# Mutating a nanobody against a PASTA domain-containing protein

The target is a PASTA domain-containing protein, possibly just one domain of it.

Target sequence: MYHGSVTLTEARNYLRSELLAVAAIVVPDQTPTVTQDVGPVGQGALSDESGPESVCTITVETGDPTTTPDPEAQIGFAAETLESRGWKVTVSEPAEGRHELTARRQGYDLTVSAQTTDWRLTLTGQTPYVDDL

The site spans helical residues (I25, V26 and a stretch from E72 to S84), a strand from K88 to V91, and loop residues P28, D29 and S92 to P94. It mixes acidic side chains with nonpolar ones such as F77, A79 and V91.

The binder is a 120-residue nanobody, numbered sequentially along its chain rather than by an antibody scheme.

Starting nanobody: QVQLVESGGGLVQAGGSLRLSCAASGSISSANTMGWYRQAPGKQREVVATSLSNGDTIYADSVKGRFTISRDNDKNTVDLQMNNLKPEDTADYYCRALLLRRGVPAESYWGQGTQVTVSS

Predicted structure:
């Protein structure tokens, strides 16, 4: 649940900070990198009873290239970290070596992805839709 | 449903040791992760040590080499051995269990906390 009056810039800054903090906890001794920061992207802006609403999407990557990937363990630790920080987490069935979780908090959405053939851990988050007028 | 009860906290001088214990009311062996967190006054709660379901252990940098987490599924306990304690280890310590089943929301359980005070 969000409390209104949050601007899109404030939501974006919170999301970015949260993604970086979680990444640094899950993979210590590595510096996470923002690899995507897209938005505002509007939806329904001119089609309904409210003003324009927009979201931002941010992707952070991290990982230790010198270690053998253990994506199940990485996703488990990411789930623990997110739950301890107030996110509601669901872990998906792995497919083709891809292990994922989704998480929600106060209208924010987050996906963490790990792959058996890749040392990288990817965290992608989306802000709530926020009225940017 | 799991309930967690911590014990073993107290007052200890710097350089000393304490062993915290967390007893679970339910099968702790089904938890994906078990761990210890701490919260000092005015600070955010932080992870101290985590025992993952695959047997791996993870420690915060500030406690590596001094603290050891151990998990005993037969006794339904998770313990934290804390050696060479420092005043900055003063905090409330919380036991945590996280149960993960694919396709359903995770279940998170916390204990009530036990206070550790390390005097100079």
């Amino acid at each position: 649940m969000y409390h209104g009056s949050v601007t899109l810039t404030e939501a974006r800054n919170y999301l970015r900070s949260e993604l970086l903090a979680v990444a640094a906890i899950v993979v210590p001794d590595q510096t996470p990198t923002v690899t995507q920061d897209v938005g505002p992207v509007g939806q329904g802006a001119l089609s309904d009873e409210s003003g324009p609403e927009s979201v931002c999407t941010i992707t952070v990557e991290t990982g230790d290239p010198t270690t053998t990937p253990d994506p199940e363990a990485q996703i488990g630790f990411a789930a623990e970290t997110l739950e301890s920080r107030g996110w509601k987490v669901t872990v998906s069935e792995p497919a083709e070596g891809r292990h994922e979780l989704t998480a929600r908090r106060q209208g924010y959405d987050l996906t963490v992805s790990a792959q058996t053939t890749d040392w990288r851990l990817t965290l992608t988050g989306q802000t709530p839709y926020v009225d940017d007028l | 449903q799991v309930q967690l009860v911590e014990s073993g906290g107290g007052l200890v001088q710097a350089g000393g040791s304490l062993r915290l214990s967390c007893a679970a009311s339910g099968s702790i062996s089904s938890a994906n992760t078990m761990g210890w967190y701490r919260q000092a006054p005015g600070k955010q709660r932080e992870v101290v040590a985590t025992s993952l379901s695959n047997g791996d252990t993870i420690y915060a940098d500030s406690v590596k080499g001094r603290f050891t987490i151990s998990r005993d599924n037969d006794k339904n306990t998770v313990d934290l051995q804390m050696n060479n304690l420092k005043p900055e280890d003063t905090a409330d310590y919380y036991c945590r269990a996280l149960l993960l089943r694919r396709g359903v929301p995770a279940e998170s359980y916390w204990g009530q906390g036990t206070q550790v005070t390390v005097s100079s």

Every structure and effect described here is computed, not measured. Each mutant is made from the parent, the best design so far, and compared with it. All mutations are in the nanobody.

## L52→F, D56→E and R96→H

In CDR2, L52 rests on target A73, and D56 sits near the like-charged target D70. In CDR3, R96 lies against target E80, E83 and S84, holding E80 by a salt bridge and a backbone hydrogen bond.

The trio is expected to hurt badly, and the parent stays. The mutant has no reliable modelled pose, so its contacts cannot be read. Losing arginine's charge beside the glutamates is one possible cause.

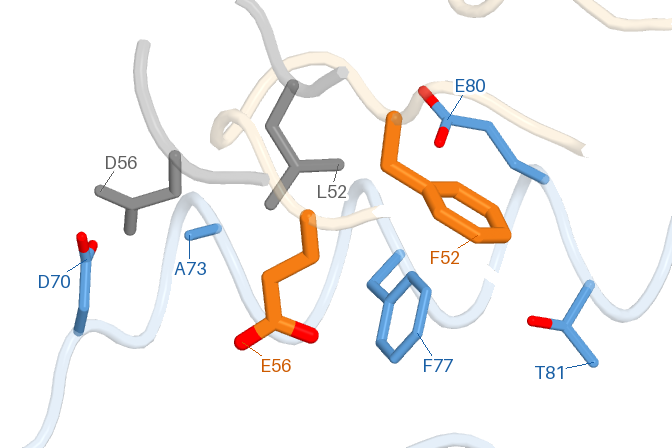
L52→F and D56→E near target D70, A73, F77 and E80, with old side chains gray, new ones orange and target residues blue. The close-ups each come from a single predicted structure, whose polar contacts are dashed; the description keeps to bonds found in a majority of the models.

## T33→S, D56→A and I58→N

T33 in CDR1 only grazes target G76 and E80. D56 is still beside target D70, and I58 leans on target F77.

This mutant is expected to help greatly and becomes the parent. S33 hydrogen bonds to E80, A56 settles on F77, and N58 keeps the F77 contact while hydrogen bonding to the backbone of target I25 and V26. The nanobody's T50 and N54 lose hydrogen bonds, but the new bonds and the removal of a repelling charge plausibly outweigh that. No single mutation can claim the credit.

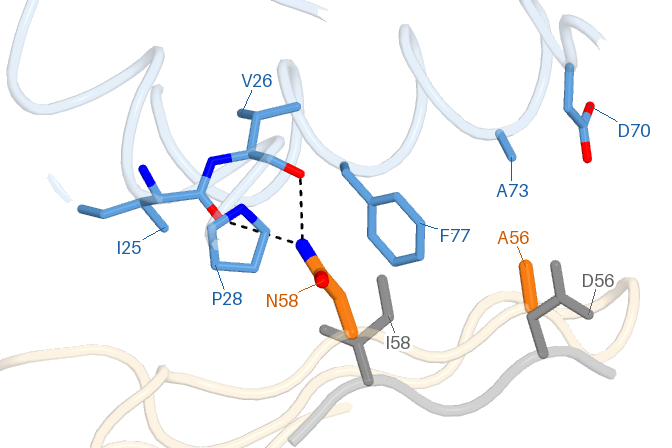
I58→N and D56→A beside target I25, V26, D70 and F77.

## V104→F

V104 in CDR3 brushes target V89 and T90.

The swap is expected to make no real difference, so the parent is kept. F104 only skims the same strand, suggesting that extra bulk finds little to fill here.

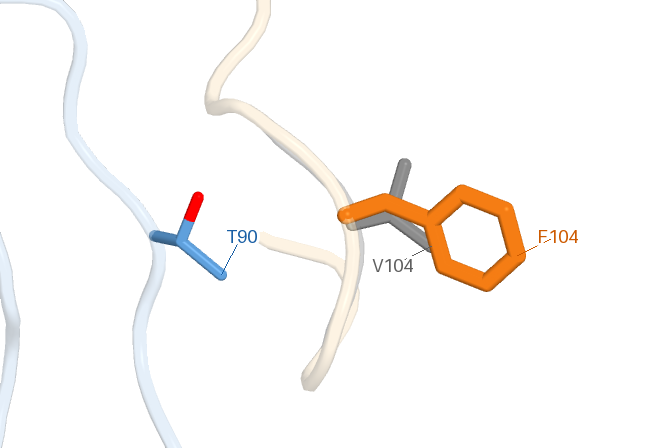
V104→F next to target T90.

## L98→V

L98 in CDR3 nestles against A79, E80 and E83 on the target helix.

The change is expected to hurt severely and is dropped. V98 reaches only E83, the pose shifts, and the nanobody's S33 and Y37 both lose hydrogen bonds to E80. In this setting, valine seems too short to keep the nanobody seated.

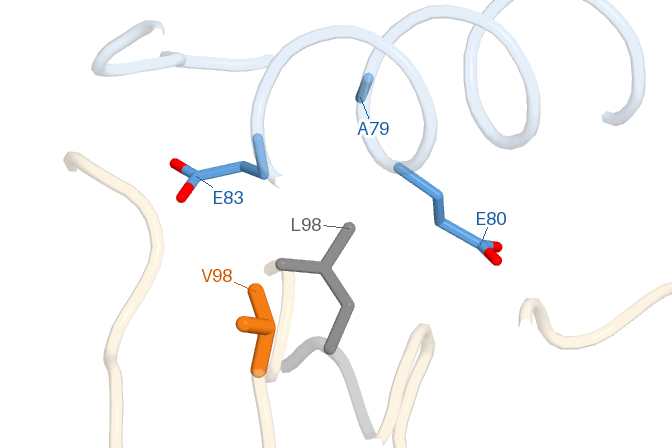
L98→V facing target A79, E80 and E83.

## Y59→L, L98→V and P105→Q

Here L98 loses its leucine alongside two peripheral residues: Y59 in CDR2, which grazes target P28, and P105 in CDR3, which grazes target V89 and T90.

The combination is expected to neither help nor hurt, and the parent stands. V98 hardly meets the target, but Q105 rests on target K88, and the nanobody's R102 and S108 gain a salt bridge to target E72 and a hydrogen bond to target E83, respectively. These may offset the shorter side chain, so valine's cost appears to depend on its company.

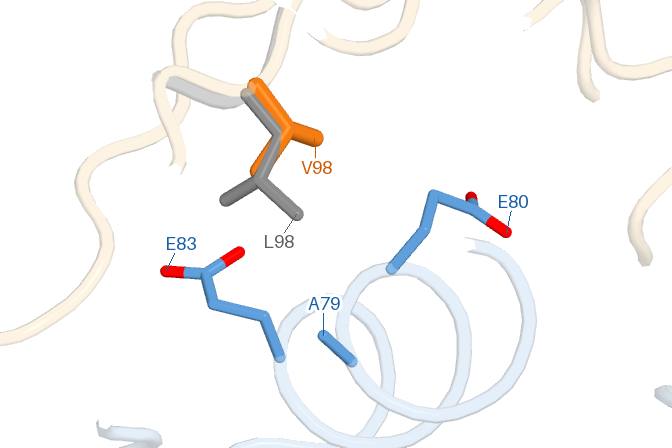
L98→V in the triple mutant, with target A79, E80 and E83.

## R102→Y

R102 in CDR3 lies on target E93 and P94, forming a salt bridge with E93.

Tyrosine is expected to help, and this mutant becomes the parent. Y102 spreads across target V91, S92, E93 and P94, while framework residue Y37 gains a hydrogen bond to target S84. A broad ring is probably worth more here than a charge pair exposed to water.

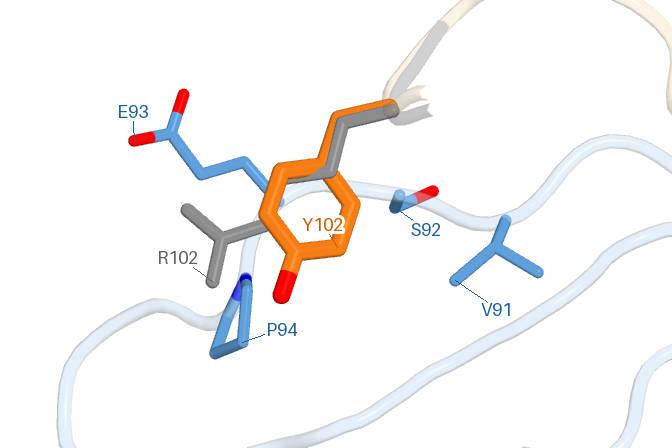
R102→Y over target V91, S92, E93 and P94.

## N58→S, A106→L and S108→I

N58 hydrogen bonds to the backbone of target I25 and touches F77. In CDR3, A106 contacts target E83 and pairs backbone to backbone with V89, while S108 hydrogen bonds to E83.

Together these are expected to hurt a great deal, and none is kept. S58 has no lasting contact, L106 keeps the backbone pairing and reaches target A79, and I108 merely leans on E83. The nanobody's Y37 also pulls away from target S84. Losing the N58 anchor is a plausible cause, though it is not isolated.

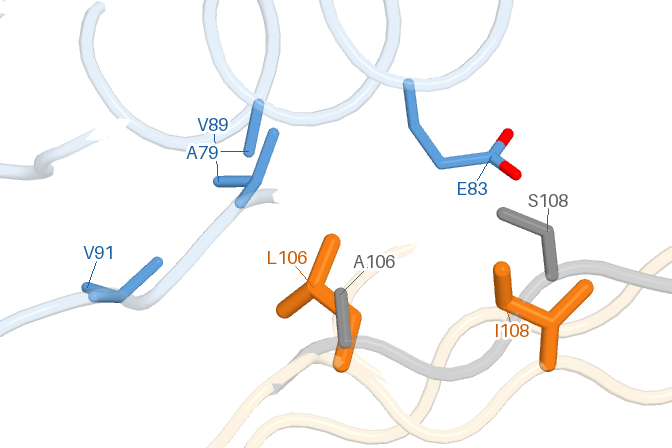
A106→L and S108→I near target A79, E83, V89 and V91.

## S33→G, Y102→L and V104→L

S33 hydrogen bonds to target E80, Y102 covers target V91 through P94, and V104 skims the target strand.

This set is expected to hurt heavily, leaving the parent in place. G33 has no hydroxyl to offer E80, L102 covers only V91 and E93, and L104 remains marginal. The first two changes likely matter most, since each gives up established contacts.

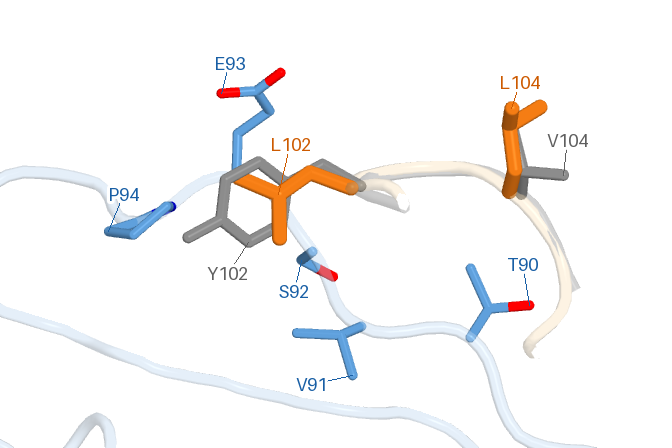
Y102→L and V104→L along target T90 through P94.

## R101→S and S108→G

In CDR3, R101 has only a glancing contact with target V91, and S108 hydrogen bonds to target E83.

The pair is expected to help, giving a new parent. Neither new residue does much directly, but the nanobody's R96 gains a salt bridge to E83, and its P105 meets target K88. Removing the serine may free E83 for arginine, although that bridge also appeared in the poorer mutant carrying S108→I, so it cannot be the whole story.

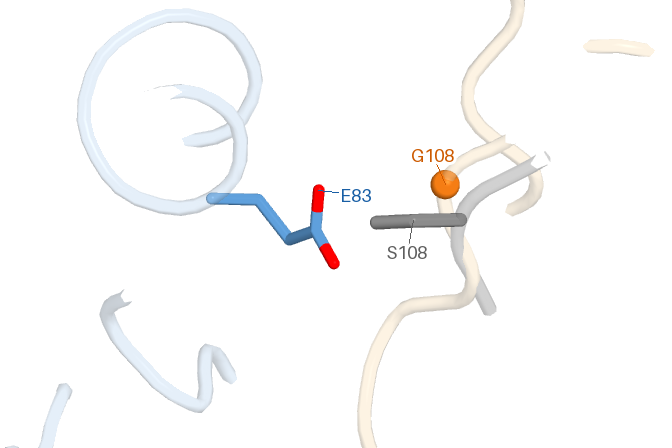
S108→G beside target E83.

## L52→T

L52 now lies across A73, G76 and F77 on the target helix.

Threonine is expected to hurt and is not kept. T52 touches only F77, and the nanobody's N58 loses its hydrogen bond to the backbone of target V26. A small polar side chain probably covers this nonpolar patch less well.

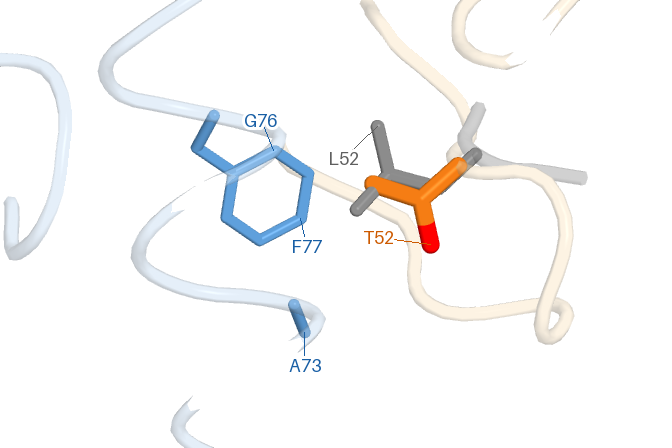
L52→T against target A73, G76 and F77.

## R96→F and P105→L

R96 forms salt bridges with target E80 and E83 and touches S84. P105 sits against target K88.

These mutations are expected to hurt sharply, so the parent remains. The pose moves, and neither new residue holds on to the target. Phenylalanine cannot pair with the glutamates, and replacing proline may also loosen CDR3.

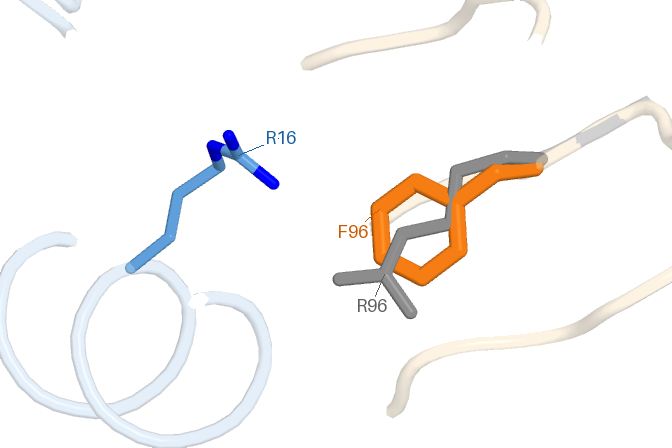
R96→F near target R16, with the old binder laid onto the new pose.

## N58→D

N58 hydrogen bonds to the backbone of target V26 and rests on P28 and F77.

The mutation is expected to hurt greatly and is discarded. D58 keeps only F77, and the nanobody's Y37 and W110 lose interactions with target S84. Aspartate has nearly asparagine's shape but cannot donate a side-chain hydrogen bond, and it brings negative charge to an acidic target. Either could explain the drop.

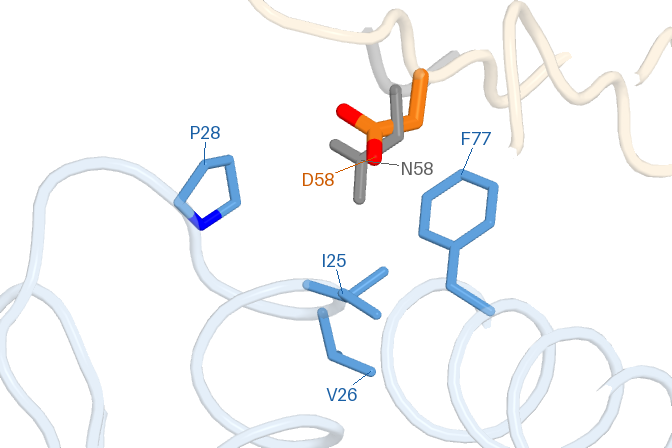
N58→D with target I25, V26, P28 and F77.

## L52→I and L98→Y

Both leucines lie on the target helix, L52 over A73, G76 and F77, and L98 over A79, E80 and E83.

This mutant is expected to hurt a lot, and the parent is unchanged. I52 misses G76, while Y98 keeps leucine's partners and adds a hydrogen bond to the backbone of A79. However, the nanobody's S33, Y37 and A56 each lose an interaction, hinting that the new shapes disturb the surrounding fit.

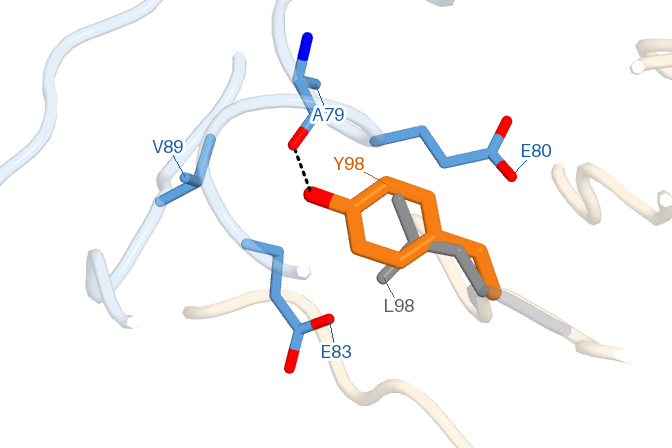
L98→Y among target A79, E80, E83 and V89.

## L98→N

This time L98, still against target A79, E80 and E83, changes alone.

Asparagine is expected to hurt badly and is set aside. N98 hydrogen bonds to E83 but gives up leucine's close fit, and the nanobody's S33 and R96 sit less snugly on E80. The polar bond apparently cannot repay the lost nonpolar contact.

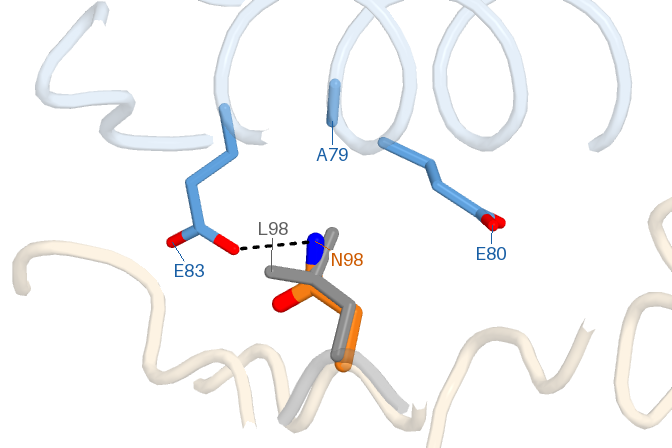
L98→N beside target A79, E80 and E83.

## L52→M, R96→S and L100→I

L52 covers target A73, G76 and F77, R96 bridges target E80 and E83, and L100 in CDR3 spans target A79 and V91.

The three are expected to hurt, so the parent holds. M52 retains leucine's contacts, S96 offers only a hydrogen bond to E80, and I100 loses A79. The latter two are the likelier causes.

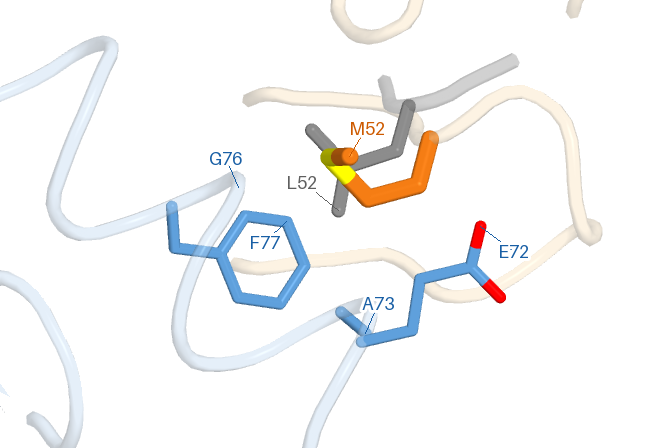
L52→M near target E72, A73, G76 and F77.

## What the predictions favor

The best design carries T33→S, D56→A, I58→N, R101→S, R102→Y and S108→G. It is predicted to be far better than the starting nanobody, with a confidently modelled interface.

Final sequence: QVQLVESGGGLVQAGGSLRLSCAASGSISSANSMGWYRQAPGKQREVVATSLSNGATNYADSVKGRFTISRDNDKNTVDLQMNNLKPEDTADYYCRALLLSYGVPAEGYWGQGTQVTVSS

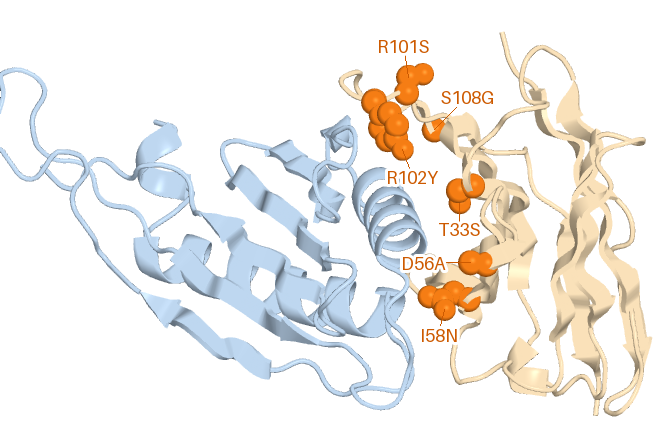
The final complex, with the target pale blue, the nanobody pale orange and the side chains that differ from the start as orange spheres.

At the center of the site, the predictions favor hydrogen bond donors and positive charge around target E80, E83 and S84, supplied by the nanobody's S33, Y37 and R96. Every mutant lacking R96 fares worse, though each has other changes too. The nearby nonpolar surfaces suit leucines: L52 over target A73, G76 and F77, L98 against A79, and L100 between A79 and V91.

At one edge, the nanobody's N58 bonds to the target backbone at V26, with a small, neutral A56 on target F77. At the other, its G103 and A106 pair with the target strand's backbone, and aromatic Y102 covers target V91 through P94.

The predictions argue against an acid at nanobody position 58, shorter or polar replacements for L52 or L98 on their own, and giving up the charge at 96. Extra bulk at 104 appears to buy nothing.